Side-chain edits in a minibinder against Protein yippee-like

A leucine in a loop of the target, Protein yippee-like from Euteleostomi, stood out at the binding site: both a strand and a helix of the 67-residue starting minibinder rested against it. All structures and outcomes described here were computed, and none was checked by experiment.

Target sequence: MVRISKPKTFQAYLDDCHRRYSCAHCRAHLANHDDLISKSFQGSQGRAYLFNSVVNVGCGPAEERVLLTGLHAVADIHCENCKTTLGWKYEQAFESSQKYKEKYIIELNHMIKDNGWD

Starting binder sequence: QPPLVLLSRAGAERYLASVEREDPDDEAALEFARLTLERVPVTRRQPVALGFRRVYADDNEEIWVRQ

Structure prediction before any mutation:
């Protein structure tokens, strides 16, 4: 039997991942739980998750911003499918934040758990 | 142009305590929370140098806007 592939709704799919996070608004896949670094960062609207990598996420321009730990170069990030703002990406890490360079912060209220979590 | 939302010293202390209580094994969050508290004096000077003005403060957070 030939399997008919379903039409893409968004560009990347995390169908093989055991536990996945998806956009709360449009259900586009965002991140594999295996890429979660921390679940207890503080975002502007509450708790946020730090991820090593994400999918279906676009970046705005990098700007210097004063964050909780001082001045950083960051870019707002958004869901590529629905354009909802998700959080930020560290673009240039200054001394105390070098370990976060190229890491992604997604605020918890913009995500749902939708596979492998039961 | 977006407003800055920063923690006050007491807010940063509460944030660190919450991580210590709720996620004591999350070393990245502990380090982030400790640094947040340590850098409170720095994050008060930087917004002024960048043209921001504080428009709100309570015992948890401050809001700054650029003029």
């Amino acid at each position: 039997m030939v399997r008919i592939s379903k039409p893409k709704t968004f560009q990347a799919y995390l169908d093989d991942c055991h536990r996945r996070y998806s956009c709360a608004h449009c259900r586009a896949h965002l991140a594999n739980h295996d890429d979660l670094i921390s679940k207890s960062f503080q975002g502007s609207q509450g708790r946020a998750y730090l991820f090593n990598s994400v999918v279906n996420v676009g970046c705005g321009p990098a700007e210097e911003r004063v964050l909780l730990t001082g001045l950083h170069a960051v870019a707002d990030i958004h869901c590529e499918n629905c354009k909802t703002t998700l959080g930020w990406k560290y673009e240039q890490a200054f001394e105390s934040s070098q370990k976060y360079k190229e890491k992604y912060i997604i605020e918890l209220n913009h995500m749902i758990k939708d596979n492998g979590w039961d | 142009q977006p407003p800055l939302v920063l923690l006050s010293r007491a807010g940063a202390e509460r944030y660190l305590a919450s991580v210590e209580r709720e996620d004591p094994d999350d070393e990245a969050a502990l380090e982030f929370a400790r640094l947040t508290l340590e850098r409170v004096p720095v994050t008060r000077r930087q917004p002024v140098a960048l043209g921001f003005r504080r428009v709100y403060a309570d015992d948890n957070e401050e809001i700054w806007v650029r003029q």

That leucine was target Leu68. Each variant was built on the parent sequence, meaning the best design up to that point, and compared with it. All edits were to the binder.

The edit p.Glu22His, in the first helix, was predicted to be harmful. Glu22 had formed a salt bridge with target Arg47, which a mostly neutral histidine would be unlikely to replace. The variant could not be placed reliably on the target.

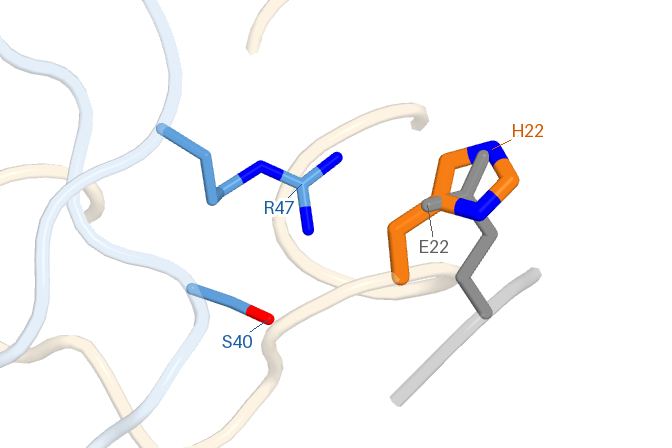
Binder p.Glu22His overlaid on the parent's pose, with the old side chain gray, the new one orange, and target Ser40 and Arg47 blue. The close-ups each come from a single predicted structure, whose polar contacts are dashed; the description keeps to bonds found in a majority of the models.

At the same position, p.Glu22Arg also came out as harmful, with no dependable model of the complex. It put a positive charge where the partner of target Arg47 had been. Together, the two results suggested that the acid mattered, and Glu22 stayed.

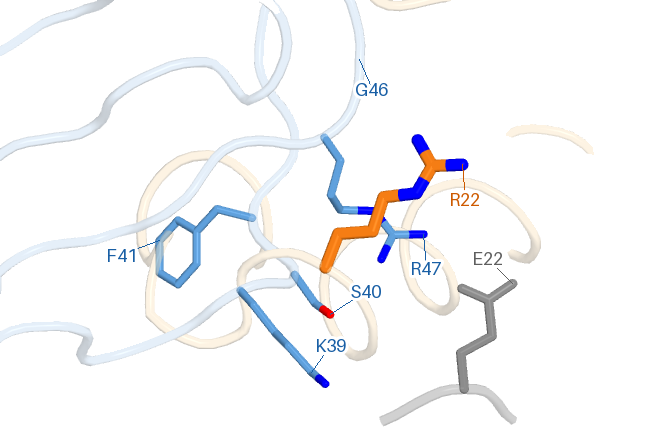
Binder p.Glu22Arg overlaid on the parent's pose, near target Lys39, Ser40 and Arg47.

The pair p.Pro2Arg/p.Ala29Gly was predicted to be very helpful and gave the new parent sequence. Loop residue Pro2 had made no lasting contact, whereas Arg2 formed a salt bridge with target Asp76 and lay against target Arg65 despite their like charges. In the second helix, Ala29 had rested on target Ser40, while Gly29 made a backbone hydrogen bond to target Ser38. Among other gains, binder Asp26 bonded to target Ser40. This variant alone could not divide the credit between the edits.

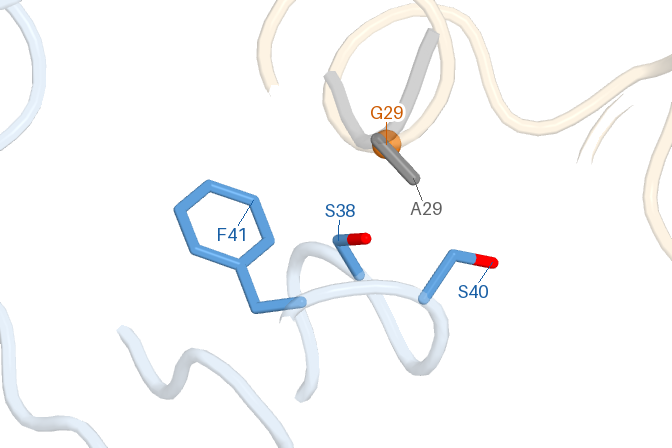
Binder p.Ala29Gly with target Ser38, Ser40 and Phe41.

Further along the second helix, p.Thr36Ala was predicted to be very harmful. Thr36 had leaned on target Leu68, and the variant had no trustworthy placement. Alanine was probably too short to cover the leucine.

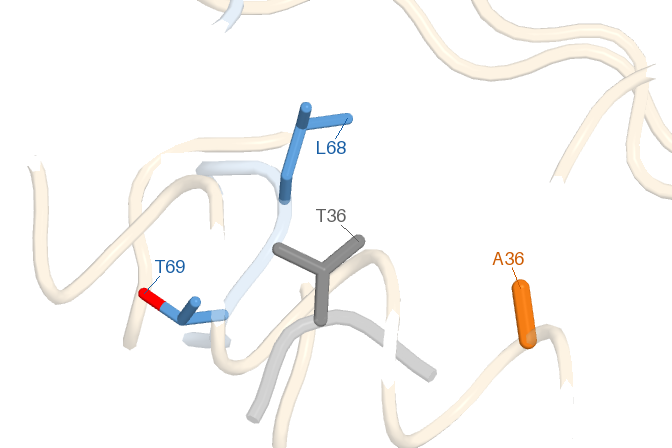
Binder p.Thr36Ala superimposed on the parent's pose, beside target Leu68 and Thr69.

The prediction for the neighbouring p.Leu35Ile was harmless, with no real gain, so leucine was kept. Both side chains lay against target Thr69, which apparently accepted either hydrophobic shape.

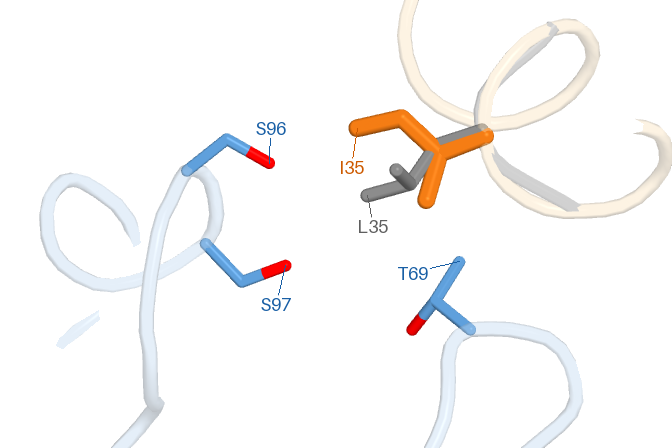
Binder p.Leu35Ile with target Thr69, Ser96 and Ser97.

The reversal p.Gly29Ala was computed to be harmful. Alanine regained its contact with target Ser40, but the backbone bond to target Ser38 disappeared. Binder Asp26 also lost its bond to target Ser40, and binder Asp23 a salt bridge with target Arg47. This isolated a benefit of Gly29, plausibly because even a methyl group held the helix away from the target loop.

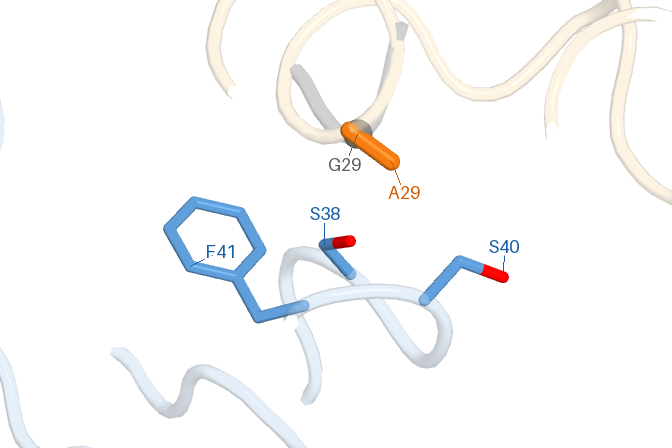
Binder p.Gly29Ala facing target Ser38, Ser40 and Phe41.

In the loop between the helices, p.Asp26Thr was predicted to do great harm. Asp26 had hydrogen-bonded to target Ser38, Ser40 and the backbone of Lys39, and no reliable complex emerged with threonine. A neutral, branched side chain probably could not serve these partners as the carboxylate had.

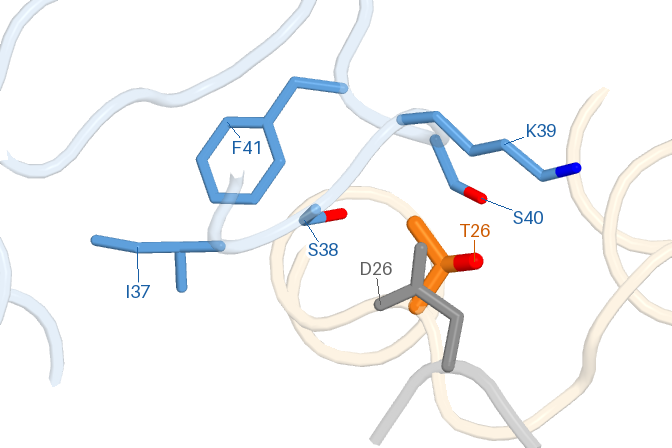
Binder p.Asp26Thr overlaid on the parent's pose, with target Ser38, Lys39 and Ser40.

Late in the second helix, p.Thr43Val appeared harmless but brought no advance and was not kept. Thr43 had only grazed the target stretch from Val66 to Gly70, while the similarly sized valine settled against Leu68, Thr69 and Gly70. Changes elsewhere may have offset this: binder Phe32 gained contact with target Tyr100, but binder Val5, Leu6 and Glu31 each lost an interaction.

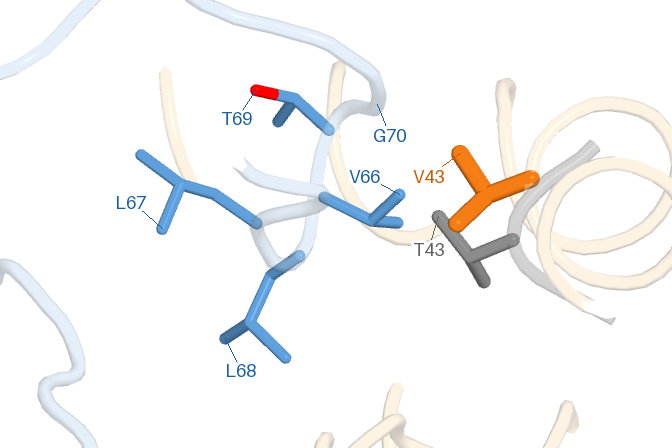
Binder p.Thr43Val along target residues Val66 to Gly70.

For p.Leu6Phe, in the first strand, the predicted effect was very harmful. Leu6 had fitted against target Val66 and Leu68, and the variant's position on the target was uncertain. The rigid, larger ring may not have suited this aliphatic patch, hydrophobic though it was.

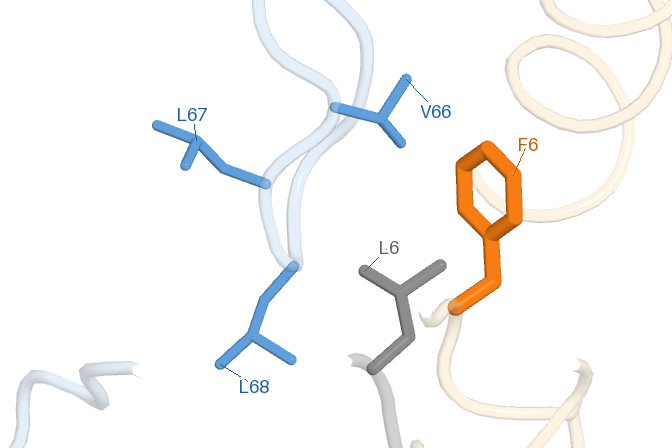
Binder p.Leu6Phe with target Val66, Leu67 and Leu68.

The second-helix edit p.Phe32Gln was likewise predicted to be very harmful. Phe32 had spanned two target loops, touching Phe41 in one and Leu68 and Thr69 in the other. Glutamine yielded no convincing complex, presumably because a polar amide could not replace that broad nonpolar surface.

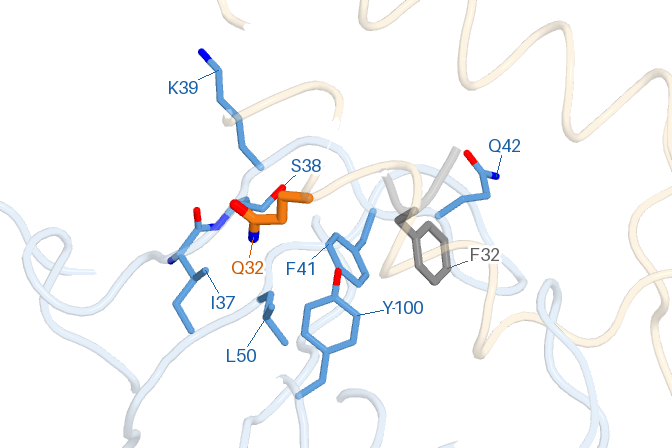
Binder p.Phe32Gln superimposed on the parent's pose, near target Phe41, Gln42 and Tyr100.

Toward the end of that helix, p.Pro47Ala was predicted to be helpful and entered the parent sequence. Proline and alanine both merely brushed target Val66, and binder Arg39 lost a contact with target Phe94, so the contacts did not explain the gain. Alanine may simply have suited the helix better.

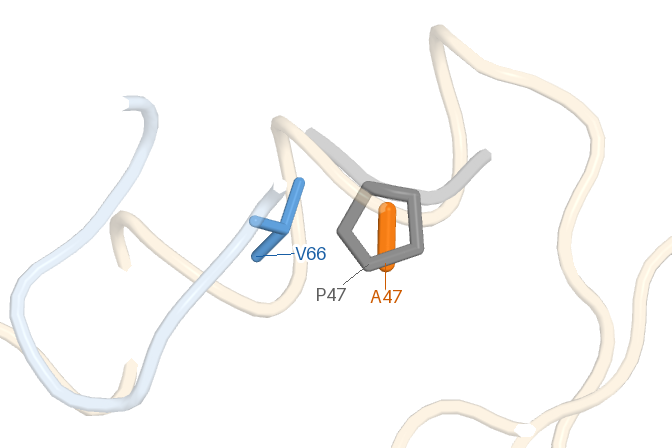
Binder p.Pro47Ala beside target Val66.

In the first helix, p.Ser18Thr came out as harmless, leaving the parent sequence unchanged. Serine's hydrogen bond to target Arg47 was lost and threonine found no steady partner, while binder Arg39 gained a bond to target Ser96. The lost bond was evidently either minor or compensated.

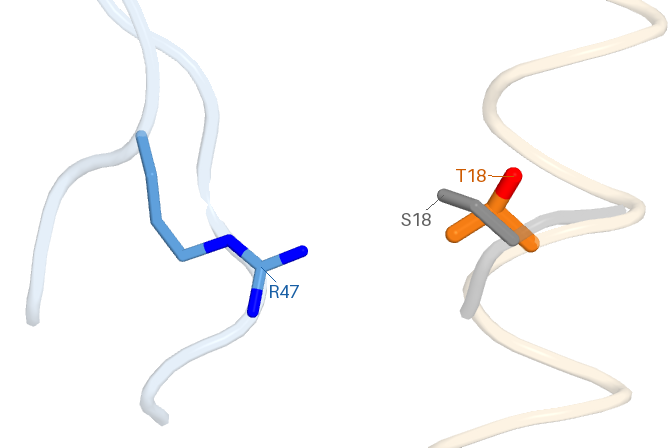
Binder p.Ser18Thr beside target Arg47.

The loop edit p.Asp23Ala was also predicted to be harmless, and was not carried forward. Asp23 had made a salt bridge with target Lys39 and a hydrogen bond to target Ser40, whereas alanine scarcely reached that serine. Polar contacts can add little when water competes for them, which may have applied here.

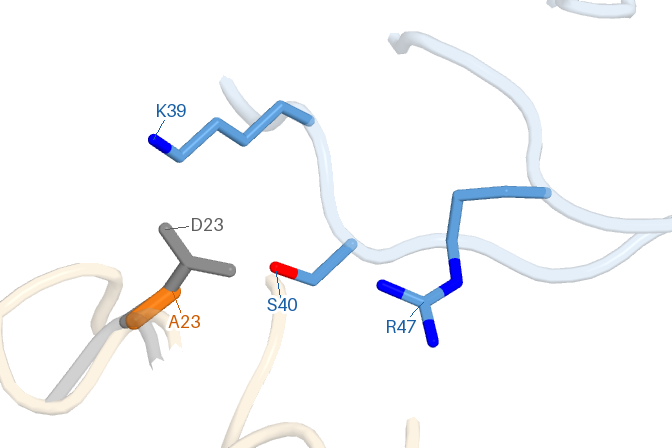
Binder p.Asp23Ala with target Lys39, Ser40 and Arg47.

Neither help nor harm was predicted for p.Val5Tyr in the first strand, so valine stayed. Both residues touched target Ser44, and the larger ring found no additional partner.

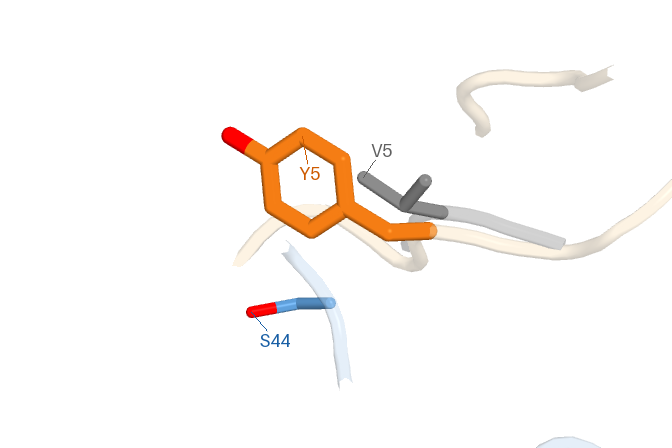
Binder p.Val5Tyr next to target Ser44.

The combination p.Leu6Ile/p.Asp26Gly was computed to be harmful. Ile6 only skimmed target Leu68, on which leucine had rested, and Gly26 kept none of aspartate's bonds to target Ser38, Lys39 and Ser40. Binder Asp23 lost its salt bridge and binder Phe32 its contact with target Leu68, although binder Thr43 gained contacts with target Gly70. Either edit, or both, could have been responsible.

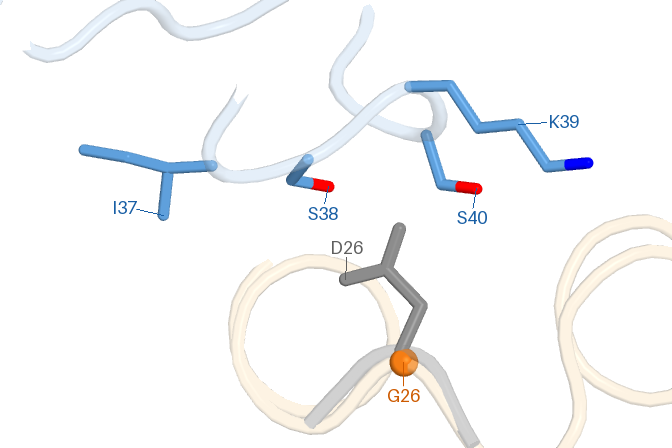
Binder p.Asp26Gly with target Ile37, Ser38, Lys39 and Ser40.

The variant p.Thr43Tyr was predicted to be very harmful. Where threonine had touched target Thr69, tyrosine lay across Leu68, Thr69 and Gly70 and hydrogen-bonded to the backbone of the first two. However, binder Phe32 and Thr36 lost target Leu68, and binder Leu35 lost target Thr69. Since valine had been tolerated, the likely problem was bulk that displaced the target loop from the rest of the helix.

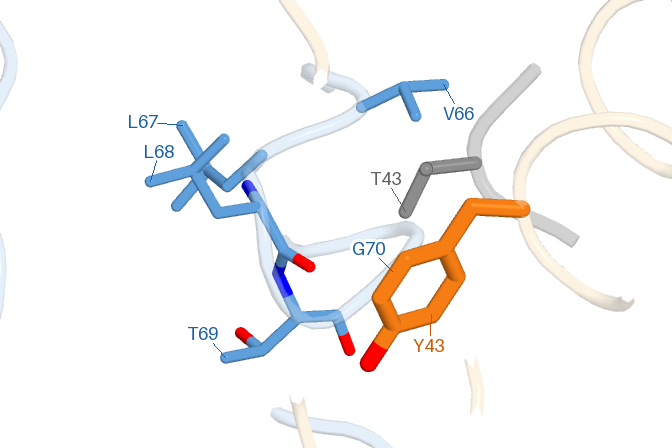
Binder p.Thr43Tyr along target residues Val66 to Gly70.

In the middle of the second helix, p.Arg39Asn was predicted to be helpful and was adopted. Asparagine kept arginine's hydrogen bond to the backbone of target Thr69 without packing against that residue, and binder Ala28 gained contact with target Tyr100. A shorter, less flexible side chain may have made the same bond at lower cost.

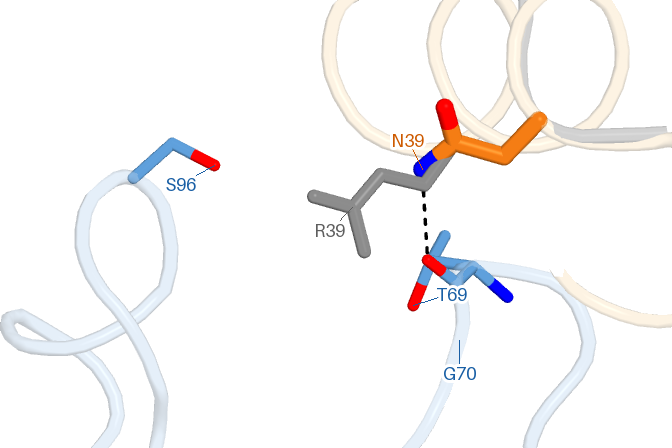
Binder p.Arg39Asn with target Thr69, Gly70 and Ser96.

The best design overall carried p.Pro2Arg/p.Ala29Gly/p.Arg39Asn/p.Pro47Ala. It ranked far above the start, and its interface was modelled with confidence.

Final binder sequence: QRPLVLLSRAGAERYLASVEREDPDDEAGLEFARLTLENVPVTRRQAVALGFRRVYADDNEEIWVRQ

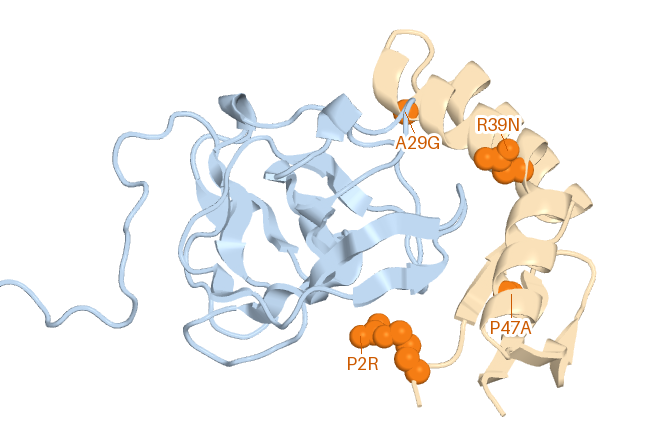
The whole final complex, with the target pale blue, the binder pale orange, and side chains that differ from the start as orange spheres.

Overall, the predictions favored a closely fitted surface around target Leu68, built from binder Leu6, an aromatic Phe32 and Thr36. Alongside target Thr69, they accepted leucine or isoleucine at binder position 35 and a small threonine or valine at 43, and preferred asparagine to arginine at 39. Facing the target loop residues from Ser38 to Arg47, they favored the binder acids Glu22 and Asp26, with glycine at 29. Alanine was preferred to proline at binder position 47, and Arg2 near target Asp76 may have helped, though it was never tried alone. Binder positions 5, 18 and 23 tolerated the one replacement each received. The predictions weighed against removing the acids at binder positions 22 and 26, adding bulk at 6, 29 or 43, making 32 polar, and trimming 36.